The surface this nanobody covers is largely helical, with a hydrophobic patch, a prominent tyrosine and a scattering of charged side chains. It belongs to an RNA polymerase sigma-70 region 2 domain-containing protein from a termite gut metagenome.

Target sequence: MNKPVEQNNIAKLIAEYQPRLKAFIRQRVSNKEDVEDILQDVFYQLIKAAENTLNPIEQVTAWLYKVTRNTTYQSWNNKT

Starting nanobody: QVQLQESGGGLVQAGGSLRLSCAASGSISSLIRIGWYRQAPGKLRELVAAISSRGRTDYADSVKGRFTISRDNAKNTVYLQMNSLKAEDTAVYYCNAVQLRYSNLFFYWGQGTQVTVSS

Here is the predicted structure of the unmutated complex.
Amino acid sequence: MNKPVEQNNIAKLIAEYQPRLKAFIRQRVSNKEDVEDILQDVFYQLIKAAENTLNPIEQVTAWLYKVTRNTTYQSWNNKT
Amino acid sequence: QVQLQESGGGLVQAGGSLRLSCAASGSISSLIRIGWYRQAPGKLRELVAAISSRGRTDYADSVKGRFTISRDNAKNTVYLQMNSLKAEDTAVYYCNAVQLRYSNLFFYWGQGTQVTVSS
């Protein structure tokens, strides 16, 4: 049974996933500042989702990679 | 350590406007998120509005179209413009900031400012 993400668990998720998500972004984005911007935005969304008790995150790994992929593509579109 | 100082709260009639300010002791460009929560008596604290270091904004459904969050990086200050105020907006409003440093997540809170909307 999946547990909802809580605020004190967010720091553990960030510590565990930050290097993995950064590597995922770096495969698609070469500018170091853009990589950090995308990563910060992903963690902003994680904090927001963890505070939404009506729609808890049920599959955290899949959710994090989905948000990271989508945020990366949005970053490209916003550069137009 | 980030210190947050709210100002701009007070008593206002329904339909009126207030602008809250949150001044931070340090660069707000390094914060993942800065924004506003509110808590009314007998209710849970709720997020009202937040802004990211890159300008992403999010609003509670109950304030969309009436409230606007903005930031001034040069003054390290975040503003909440509250228009068309309603009695249900009455609450203590808290500035909150989230910082990521060396894979550690830090939460900072202001002392709160009272907003009271009279009918």
């Amino acid at each position: 049974m999946n547990k909802p993400v809580e605020q004190n668990n967010i720091a553990k998720l960030i510590a565990e996933y930050q290097p993995r998500l950064k590597a995922f972004i770096r495969q698609r984005v070469s500018n170091k500042e853009d990589v950090e911007d995308i990563l910060q935005d992903v963690f902003y969304q994680l904090i927001k989702a963890a505070e939404n008790t009506l729609n808890p995150i049920e599959q955290v790994t899949a959710w994090l990679y989905k948000v990271t992929r989508n945020t990366t593509y949005q970053s490209w579109n916003n550069k137009t | 350590q980030v210190q947050l100082q709210e100002s701009g709260g007070g008593l206002v009639q329904a339909g009126g406007s207030l602008r809250l300010s949150c001044a931070a002791s340090g660069s707000i460009s390094s914060l993942i998120r800065i924004g506003w929560y509110r808590q009314a008596p007998g209710k849970l604290r709720e997020l009202v509005a937040a802004i990211s270091s890159r300008g992403r904004t999010d609003y509670a459904d109950s304030v969309k179209g009436r409230f606007t969050i903005s930031r001034d990086n040069a003054k390290n200050t975040v503003y909440l413009q509250m228009n068309s105020l309603k009695a249900e907006d009455t609450a203590v409003y808290y500035c909150n900031a989230v910082q990521l440093r060396y894979s550690n997540l830090f939460f900072y809170w202001g002392q709160g400012t009272q907003v009271t909307v009279s009918s």

All structures and outcomes here are computed predictions, untested by experiment. Residues are numbered sequentially along each chain, without an antibody numbering scheme.

At the start, the binder's CDR1 and CDR2 loops gather around target Tyr44, while CDR3 lies against the helix carrying target Ile14. Each step makes one or two replacements in the incumbent, the best binder so far.

## Step 1: Arg56Phe

Binder Arg56 forms a salt bridge with target Asp41 and rests against target Tyr44. Would Arg56Phe compromise the binder's hold?

Prediction: Unlikely; the hold probably stays the same. Phe56 leans on target Asp41, and binder Val98 loses touch with target Ile47. The salt bridge seems dispensable in the starting design, which remains the incumbent.

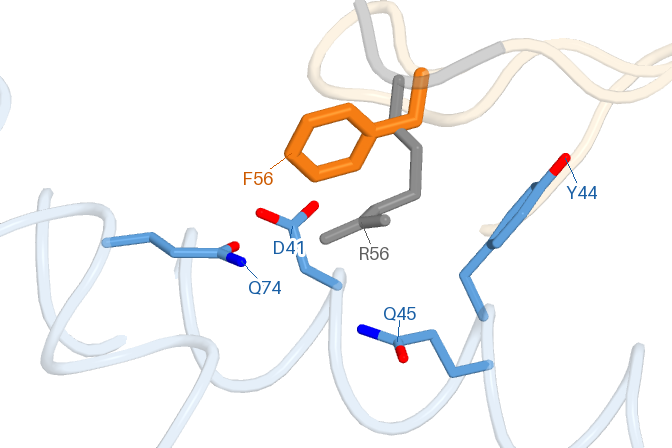
Arg56Phe, with the old side chain in gray, the new one in orange, and target Asp41, Tyr44, Gln45 and Gln74 in blue. Each close-up shows one of several predicted models, with close polar atoms joined by dashes; the text goes by what most predictions agree on, which may be fewer bonds.

## Step 2: Leu105Asp

In CDR3, Leu105 lies against target Ile10, Ala11 and Ile14. Does Leu105Asp improve binding?

Prediction: No, binding stays about the same. Asp105 finds no lasting partner, but binder Phe106 moves onto target Ala11 and Ile14, and binder Tyr102 meets target Gln18. These neighbours may compensate for the loss. The incumbent keeps its leucine.

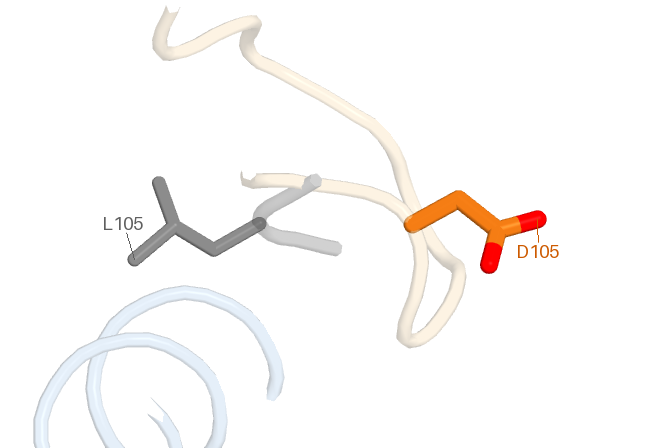
Leu105Asp, with the old binder overlaid on the new pose and no target residue near enough to draw.

## Step 3: Ser30Asp

Ser30, in CDR1, only grazes target Gln40. Should we worry that Ser30Asp might wreck binding?

Prediction: No, it seems to leave binding alone. Asp30 makes no consistent contact, suggesting a position too peripheral to matter much. The incumbent stands.

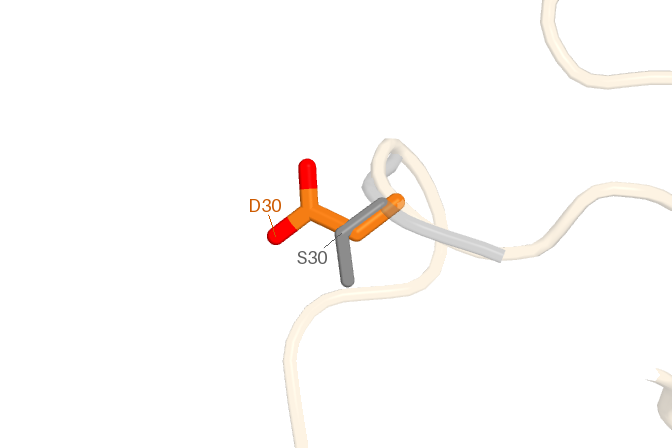
Ser30Asp, with no target residue close enough to show.

## Step 4: Arg56Leu and Asp58Gly

In CDR2, Arg56 touches target Asp41 and Tyr44, while Asp58 hydrogen-bonds to that tyrosine and pairs with target Lys48. Is Arg56Leu with Asp58Gly worth pursuing?

Prediction: No, it binds worse, and no reliable pose emerges. Removing both salt bridges may be too much, or glycine may loosen the backbone; the two effects cannot be separated. Neither replacement is kept.

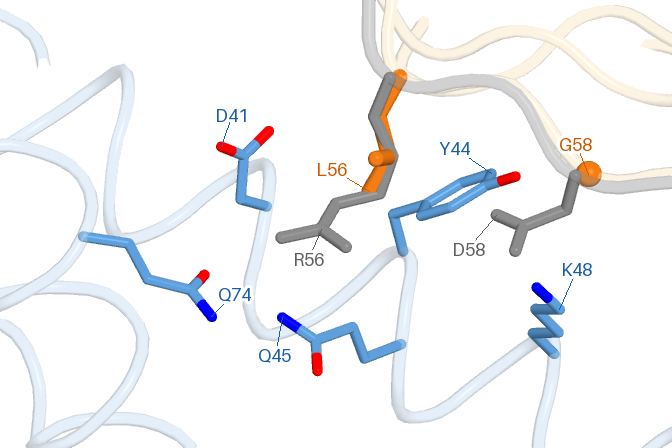
Arg56Leu and Asp58Gly beside target Asp41, Tyr44, Gln45, Lys48 and Gln74.

## Step 5: Arg56Gln

Arg56Gln puts a neutral amide in place of the arginine touching target Asp41 and Tyr44. Is binding tightened or loosened?

Prediction: Seemingly neither. Gln56 stays against target Tyr44 without the salt bridge, again suggesting that the starting design gains little from this charge. The incumbent is unchanged.

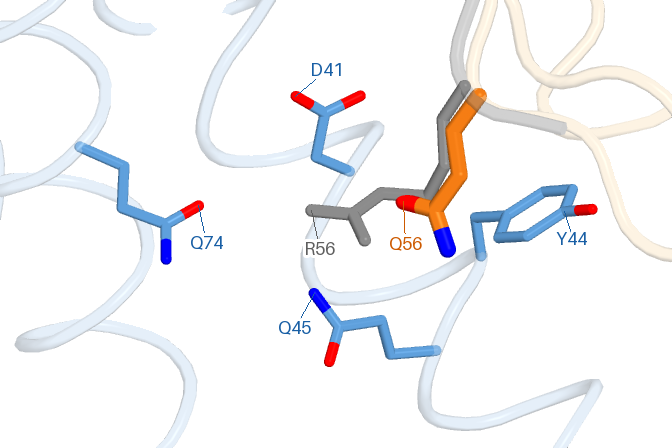
Arg56Gln beside target Asp41, Tyr44, Gln45 and Gln74.

## Step 6: Ser52Asn and Arg54Lys

In CDR2, Ser52 sits against target Tyr44 and Arg54 against target Asp37. Would Ser52Asn with Arg54Lys compromise the hold?

Prediction: Yes, it likely would. The binder can no longer be placed with confidence. Asparagine may be too large for the serine's space, though the lysine could also contribute. Both are dropped.

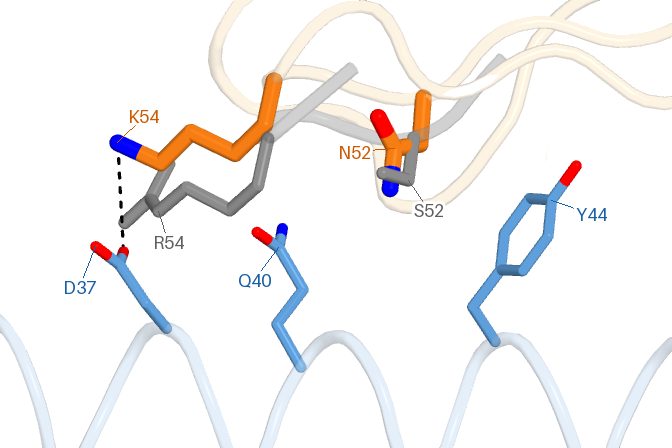
Ser52Asn and Arg54Lys with target Asp37, Gln40 and Tyr44.

## Step 7: Phe107Asp

Phe107, in CDR3, has no persistent contact with the target. Does Phe107Asp make the nanobody bind better?

Prediction: No, it binds worse, and its pose becomes uncertain. Target contacts do not explain this; perhaps the ring supports the loop's shape. Phe107 stays.

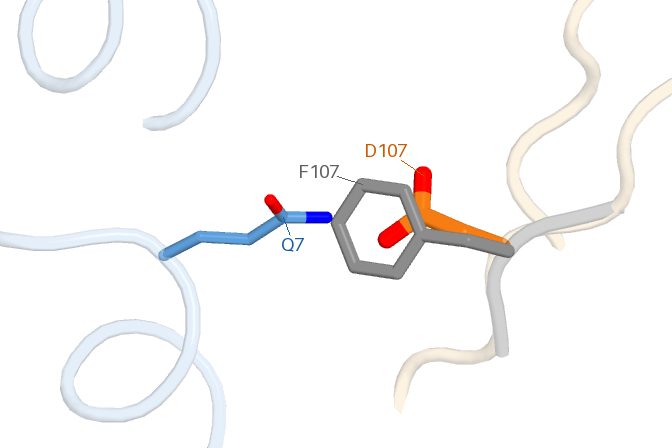
Phe107Asp near target Gln7, with the variant overlaid on the earlier design's pose.

## Step 8: Gln99Glu

Gln99 is another CDR3 residue without a regular target partner. Is there reason to fear the negative charge of Gln99Glu?

Prediction: No, binding appears unaffected. Glu99 does not engage the target either, which probably explains the tolerance. The incumbent carries on.

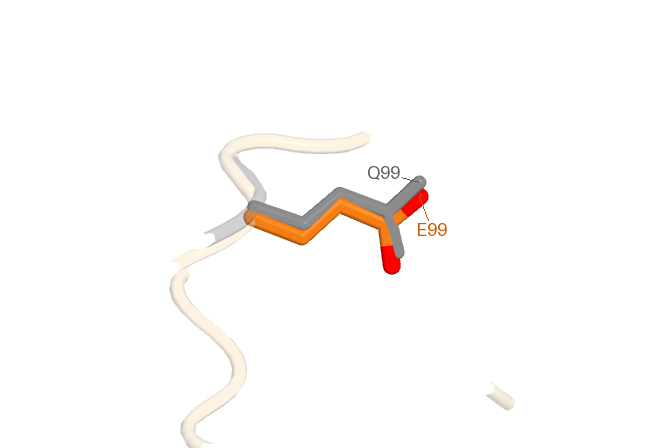
Gln99Glu, with no target residue within drawing range.

## Step 9: Leu100Phe

Leu100, in CDR3, nestles against target Ile14 and Phe43. Is the Leu100Phe variant worth pursuing?

Prediction: Yes, it binds better and becomes the incumbent. Phe100 keeps target Ile14 and exchanges target Phe43 for Ala15 and Gln18, while binder Val98 slips off target Ile47. The broad ring plausibly covers this helix better, as a small alanine leaves room for it to approach.

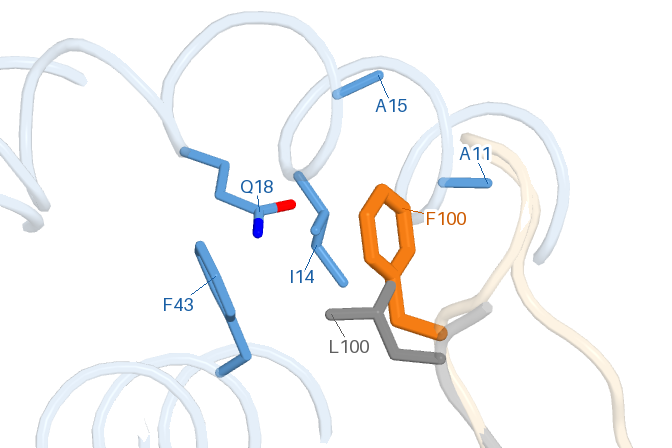
Leu100Phe among target Ala11, Ile14, Ala15, Gln18 and Phe43.

## Step 10: Ala50Asp and Arg54Met

In the incumbent's CDR2, Ala50 touches target Tyr44 and makes a backbone hydrogen bond with it, while Arg54 lies against target Asp37 and Asp41. With Ala50Asp and Arg54Met, is binding tightened or loosened?

Prediction: Greatly tightened, by the look of it, and both replacements are carried forward. Asp50 hydrogen-bonds to target Tyr44 and forms a salt bridge with target Lys48. Met54 retains the arginine's partners and extends to target Ile38, Thr71, Gln74 and Ser75.

The neighbours adjust too. Binder Ser52 gains a hydrogen bond to target Asp41, binder Ser53 switches from target Gln40 to the backbone of target Asp37, and binder Asp58 gives up contacts with target Tyr44. Binder Arg33 ends up near the like charge of target Lys48. A new charge pair and a flexible, nonpolar chain lying between helices could both help, but this step cannot divide the credit.

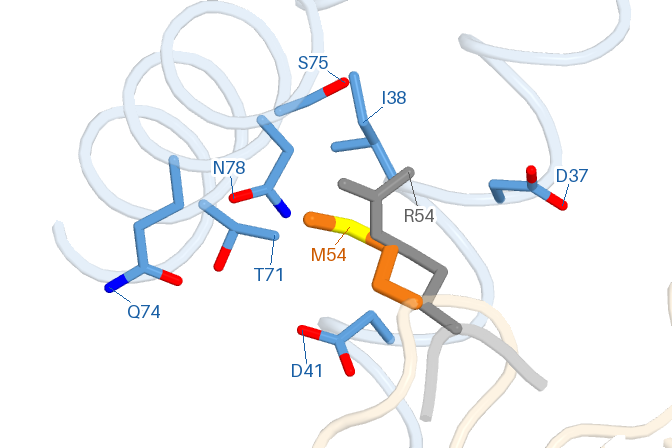
Arg54Met with target Asp37, Ile38, Asp41, Thr71, Gln74, Ser75 and Asn78.

## Step 11: Arg56Ser

Binder Arg56 now pairs with target Asp41, runs along target Tyr44 and Gln45, and hydrogen-bonds to target Gln74. Would Arg56Ser compromise the hold?

Prediction: Yes, probably severely. Ser56 hydrogen-bonds to target Asp41 and touches target Tyr44, but misses the other partners. Binder Ser53 stops resting on target Asp37, while binder Phe107 picks up target Gln7. Arginine's reach and charge seem to matter more in the rearranged interface, and it stays.

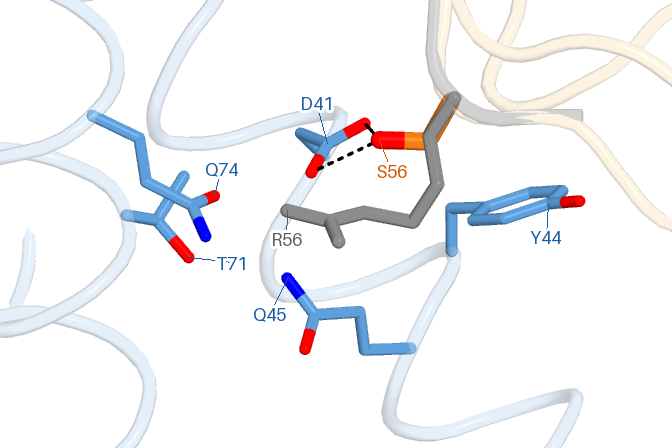
Arg56Ser with target Asp41, Tyr44, Gln45, Thr71 and Gln74.

## Step 12: Arg56Asn

Arg56Asn offers a short amide in place of the same arginine, which spans target Asp41, Tyr44, Gln45 and Gln74. Does it improve binding?

Prediction: No, it binds far worse. Asn56 hydrogen-bonds to target Asp41 and Gln74, yet loses the salt bridge and the contact along target Tyr44 and Gln45. Hydrogen bonds alone apparently cannot stand in for a long, charged side chain here. The incumbent holds.

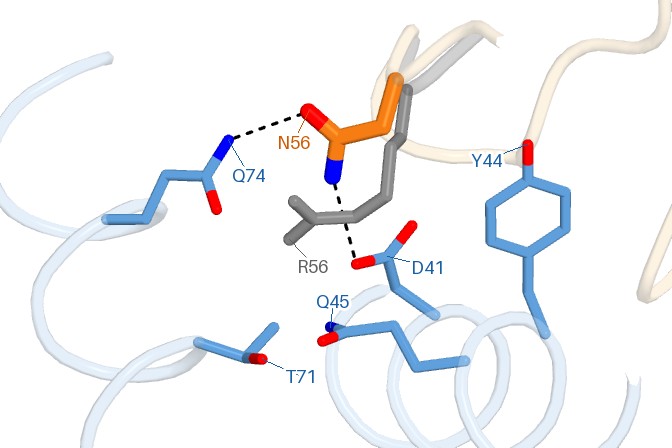
Arg56Asn with target Asp41, Tyr44, Gln45, Thr71 and Gln74.

## Step 13: Met54Tyr and Ser103Phe

Binder Met54 lies between the helices bearing target Ile38 and Thr71, while Ser103 in CDR3 just brushes target Ala11 and Ala15. Should Met54Tyr with Ser103Phe worry us?

Prediction: Yes, binding is expected to worsen sharply, with no dependable pose. A rigid ring may not fit where methionine does, although either replacement could be responsible. Both are discarded.

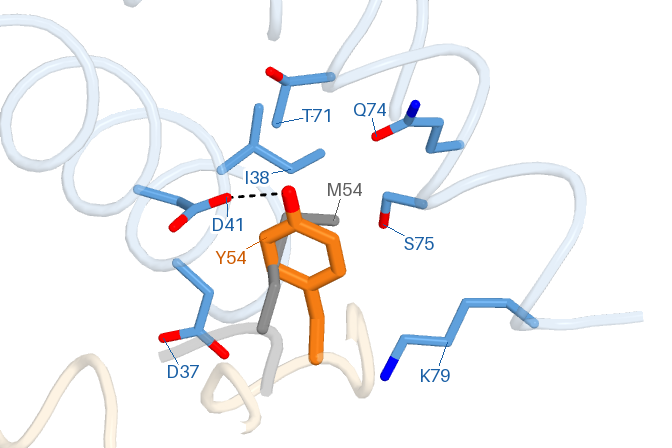
Met54Tyr with target Asp37, Ile38, Asp41, Thr71, Gln74, Ser75 and Lys79.

## Step 14: Met54Arg and Val98Ile

Met54Arg restores the original residue where methionine reaches target Ile38, Thr71 and Gln74. Val98Ile enlarges a CDR3 side chain that skims target Ile47. Is this pair worth pursuing?

Prediction: No, it binds much worse and is set aside. Ile98 does settle against target Ile47. Arg54 touches target Asp37 and Asp41 and hydrogen-bonds to target Ser75, but misses target Ile38, Thr71 and Gln74. This hints that fit matters more than positive charge despite the acidic neighbours, though Ile98 may share the blame.

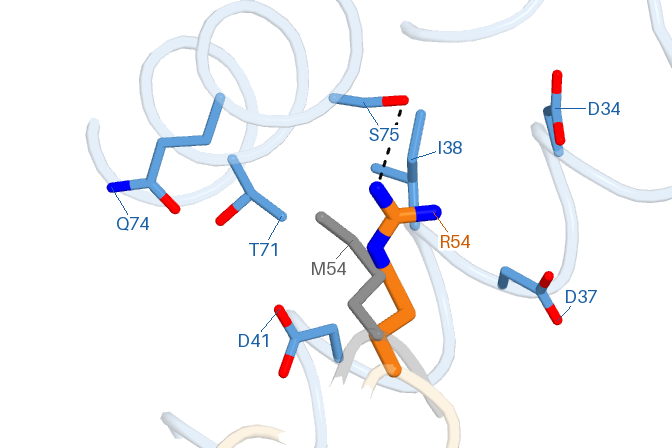
Met54Arg with target Asp34, Asp37, Ile38, Asp41, Thr71, Gln74 and Ser75.

## Step 15: Ile32Leu and Asp50Tyr

Ile32, in CDR1, sits on target Phe43, Tyr44 and Ile47, while binder Asp50 links target Tyr44 and Lys48. Do Ile32Leu and Asp50Tyr tighten or loosen binding?

Prediction: They appear to loosen it greatly. Leu32 shifts to target Gln40, and Tyr50 touches target Tyr44 without the hydrogen bond or salt bridge. Binder Ser53 and Asp58 revert to their starting hydrogen bonds. Lost hydrophobic contact and lost charge pairing are both plausible causes. Neither replacement is kept.

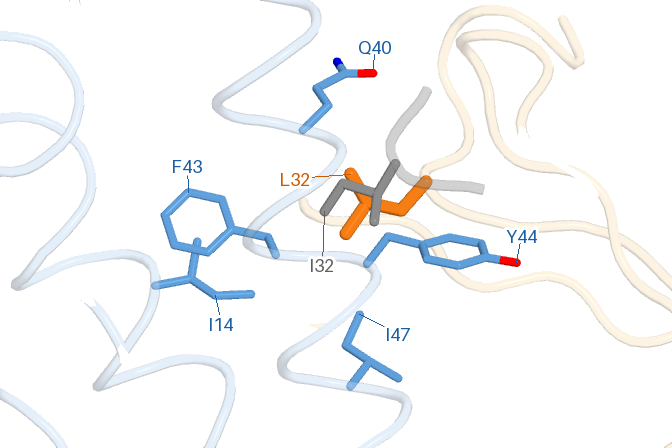
Ile32Leu with target Ile14, Gln40, Phe43, Tyr44 and Ile47.

## Step 16: Ser52Trp

Binder Ser52 hydrogen-bonds to target Asp41 and tucks against target Tyr44. Would Ser52Trp weaken the binder's grip?

Prediction: Yes, likely by a wide margin. Trp52 still touches target Tyr44, but the hydrogen bond disappears and the binder adopts a different pose. The incumbent's arrangement probably has no room for so large a ring, and serine remains.

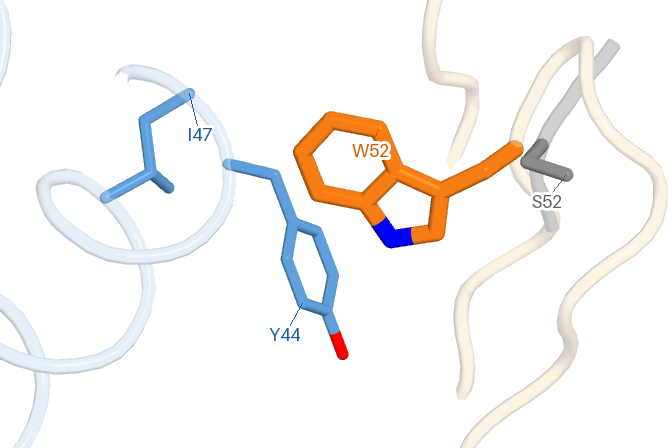
Ser52Trp near target Tyr44 and Ile47, with the old binder overlaid on the new pose.

## Step 17: Arg33Ser

Arg33, in CDR1, rests on target Tyr44, forms a salt bridge with target Glu51 and sits close to target Lys48. Does Arg33Ser improve binding?

Prediction: Yes, binding goes up, making this the incumbent. Ser33 still touches target Tyr44. Relief from repulsion by target Lys48 may outweigh the lost salt bridge, a reminder to judge a charge by all its neighbours.

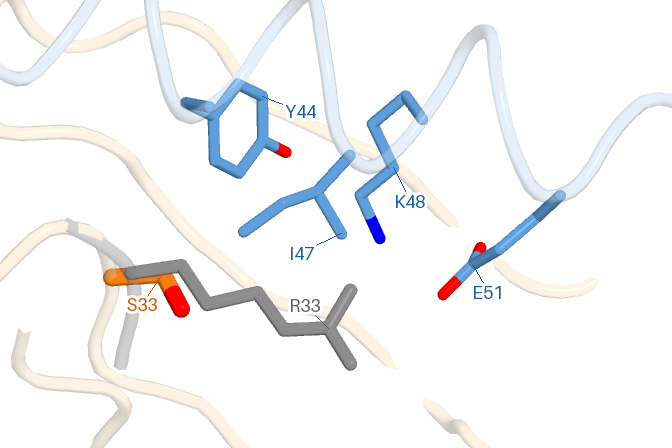
Arg33Ser with target Tyr44, Ile47, Lys48 and Glu51.

## Step 18: Ser52Leu

Binder Ser52 still hydrogen-bonds to target Asp41 and touches target Tyr44. Should we worry about Ser52Leu?

Prediction: Yes, binding is expected to fall steeply, and no convincing pose is found. Leucine's side chain is bulkier and cannot hydrogen-bond. Together with the asparagine and tryptophan variants, this suggests a cramped site suited to a small polar residue. The incumbent keeps Ser52.

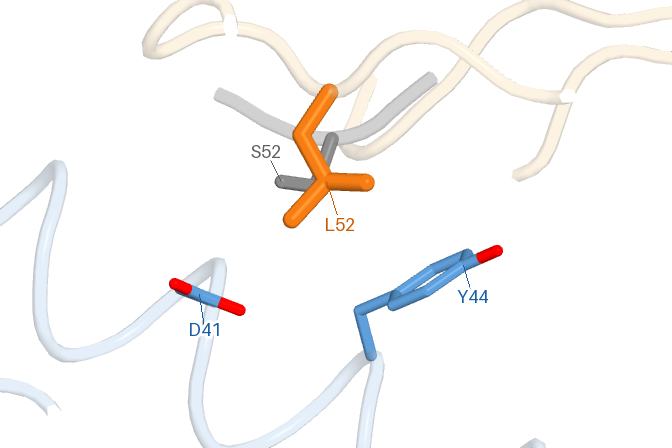
Ser52Leu beside target Asp41 and Tyr44.

## Step 19: Ile32Val and Val98Phe

Binder Ile32 covers target Phe43, Tyr44 and Ile47, while binder Val98 hardly reaches target Ile47. Is Ile32Val with Val98Phe worth pursuing?

Prediction: No, it binds worse. Val32 keeps target Phe43 and Tyr44 and adds a backbone hydrogen bond to target Gln40, while Phe98 takes over target Ile47. This redistribution of bulk may fit less snugly, though the contacts show no clear cause. The incumbent stands.

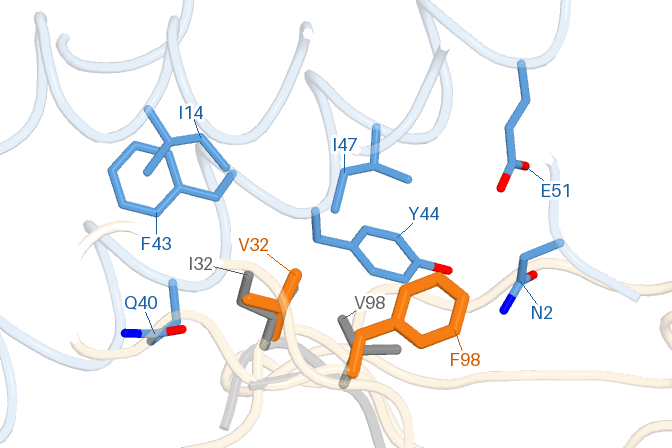
Ile32Val and Val98Phe with target Asn2, Ile14, Gln40, Phe43, Tyr44, Ile47 and Glu51.

## What this target wants

The best design comes from step 17. It carries Arg33Ser, Ala50Asp, Arg54Met and Leu100Phe, and is predicted to bind far better than the start, with a confidently modelled interface.

Final nanobody: QVQLQESGGGLVQAGGSLRLSCAASGSISSLISIGWYRQAPGKLRELVADISSMGRTDYADSVKGRFTISRDNAKNTVYLQMNSLKAEDTAVYYCNAVQFRYSNLFFYWGQGTQVTVSS

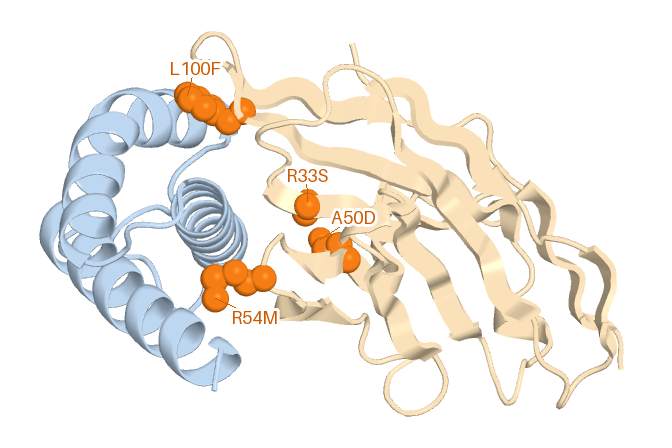
The whole final complex, with the target in pale blue, the binder in pale orange and the side chains that differ from the start as orange spheres.

The predictions favor a binder that surrounds target Tyr44 and answers the charges on either side of it. CDR2 does much of the work: acidic Asp50 and Asp58 face target Lys48, while small, polar Ser52 and long, positive Arg56 engage target Asp41. Flexible, nonpolar Met54 extends the binder's footprint toward target Ile38 and Thr71, although positions 50 and 54 were only ever changed alongside another residue.

On the hydrophobic patch, they favor binder Ile32 against target Phe43 and Ile47, and an aromatic ring at binder position 100 over target Ile14 and Ala15. Binder positions 30, 99 and 105 look tolerant, at least in the starting design.

They argue against bulk at binder position 52, a short side chain at 56 once CDR2 has rearranged, and arginine at 33 when it sits near target Lys48, where small, neutral serine does better. They also favor keeping binder Phe107 over an aspartate, even though it makes no steady contact with the target.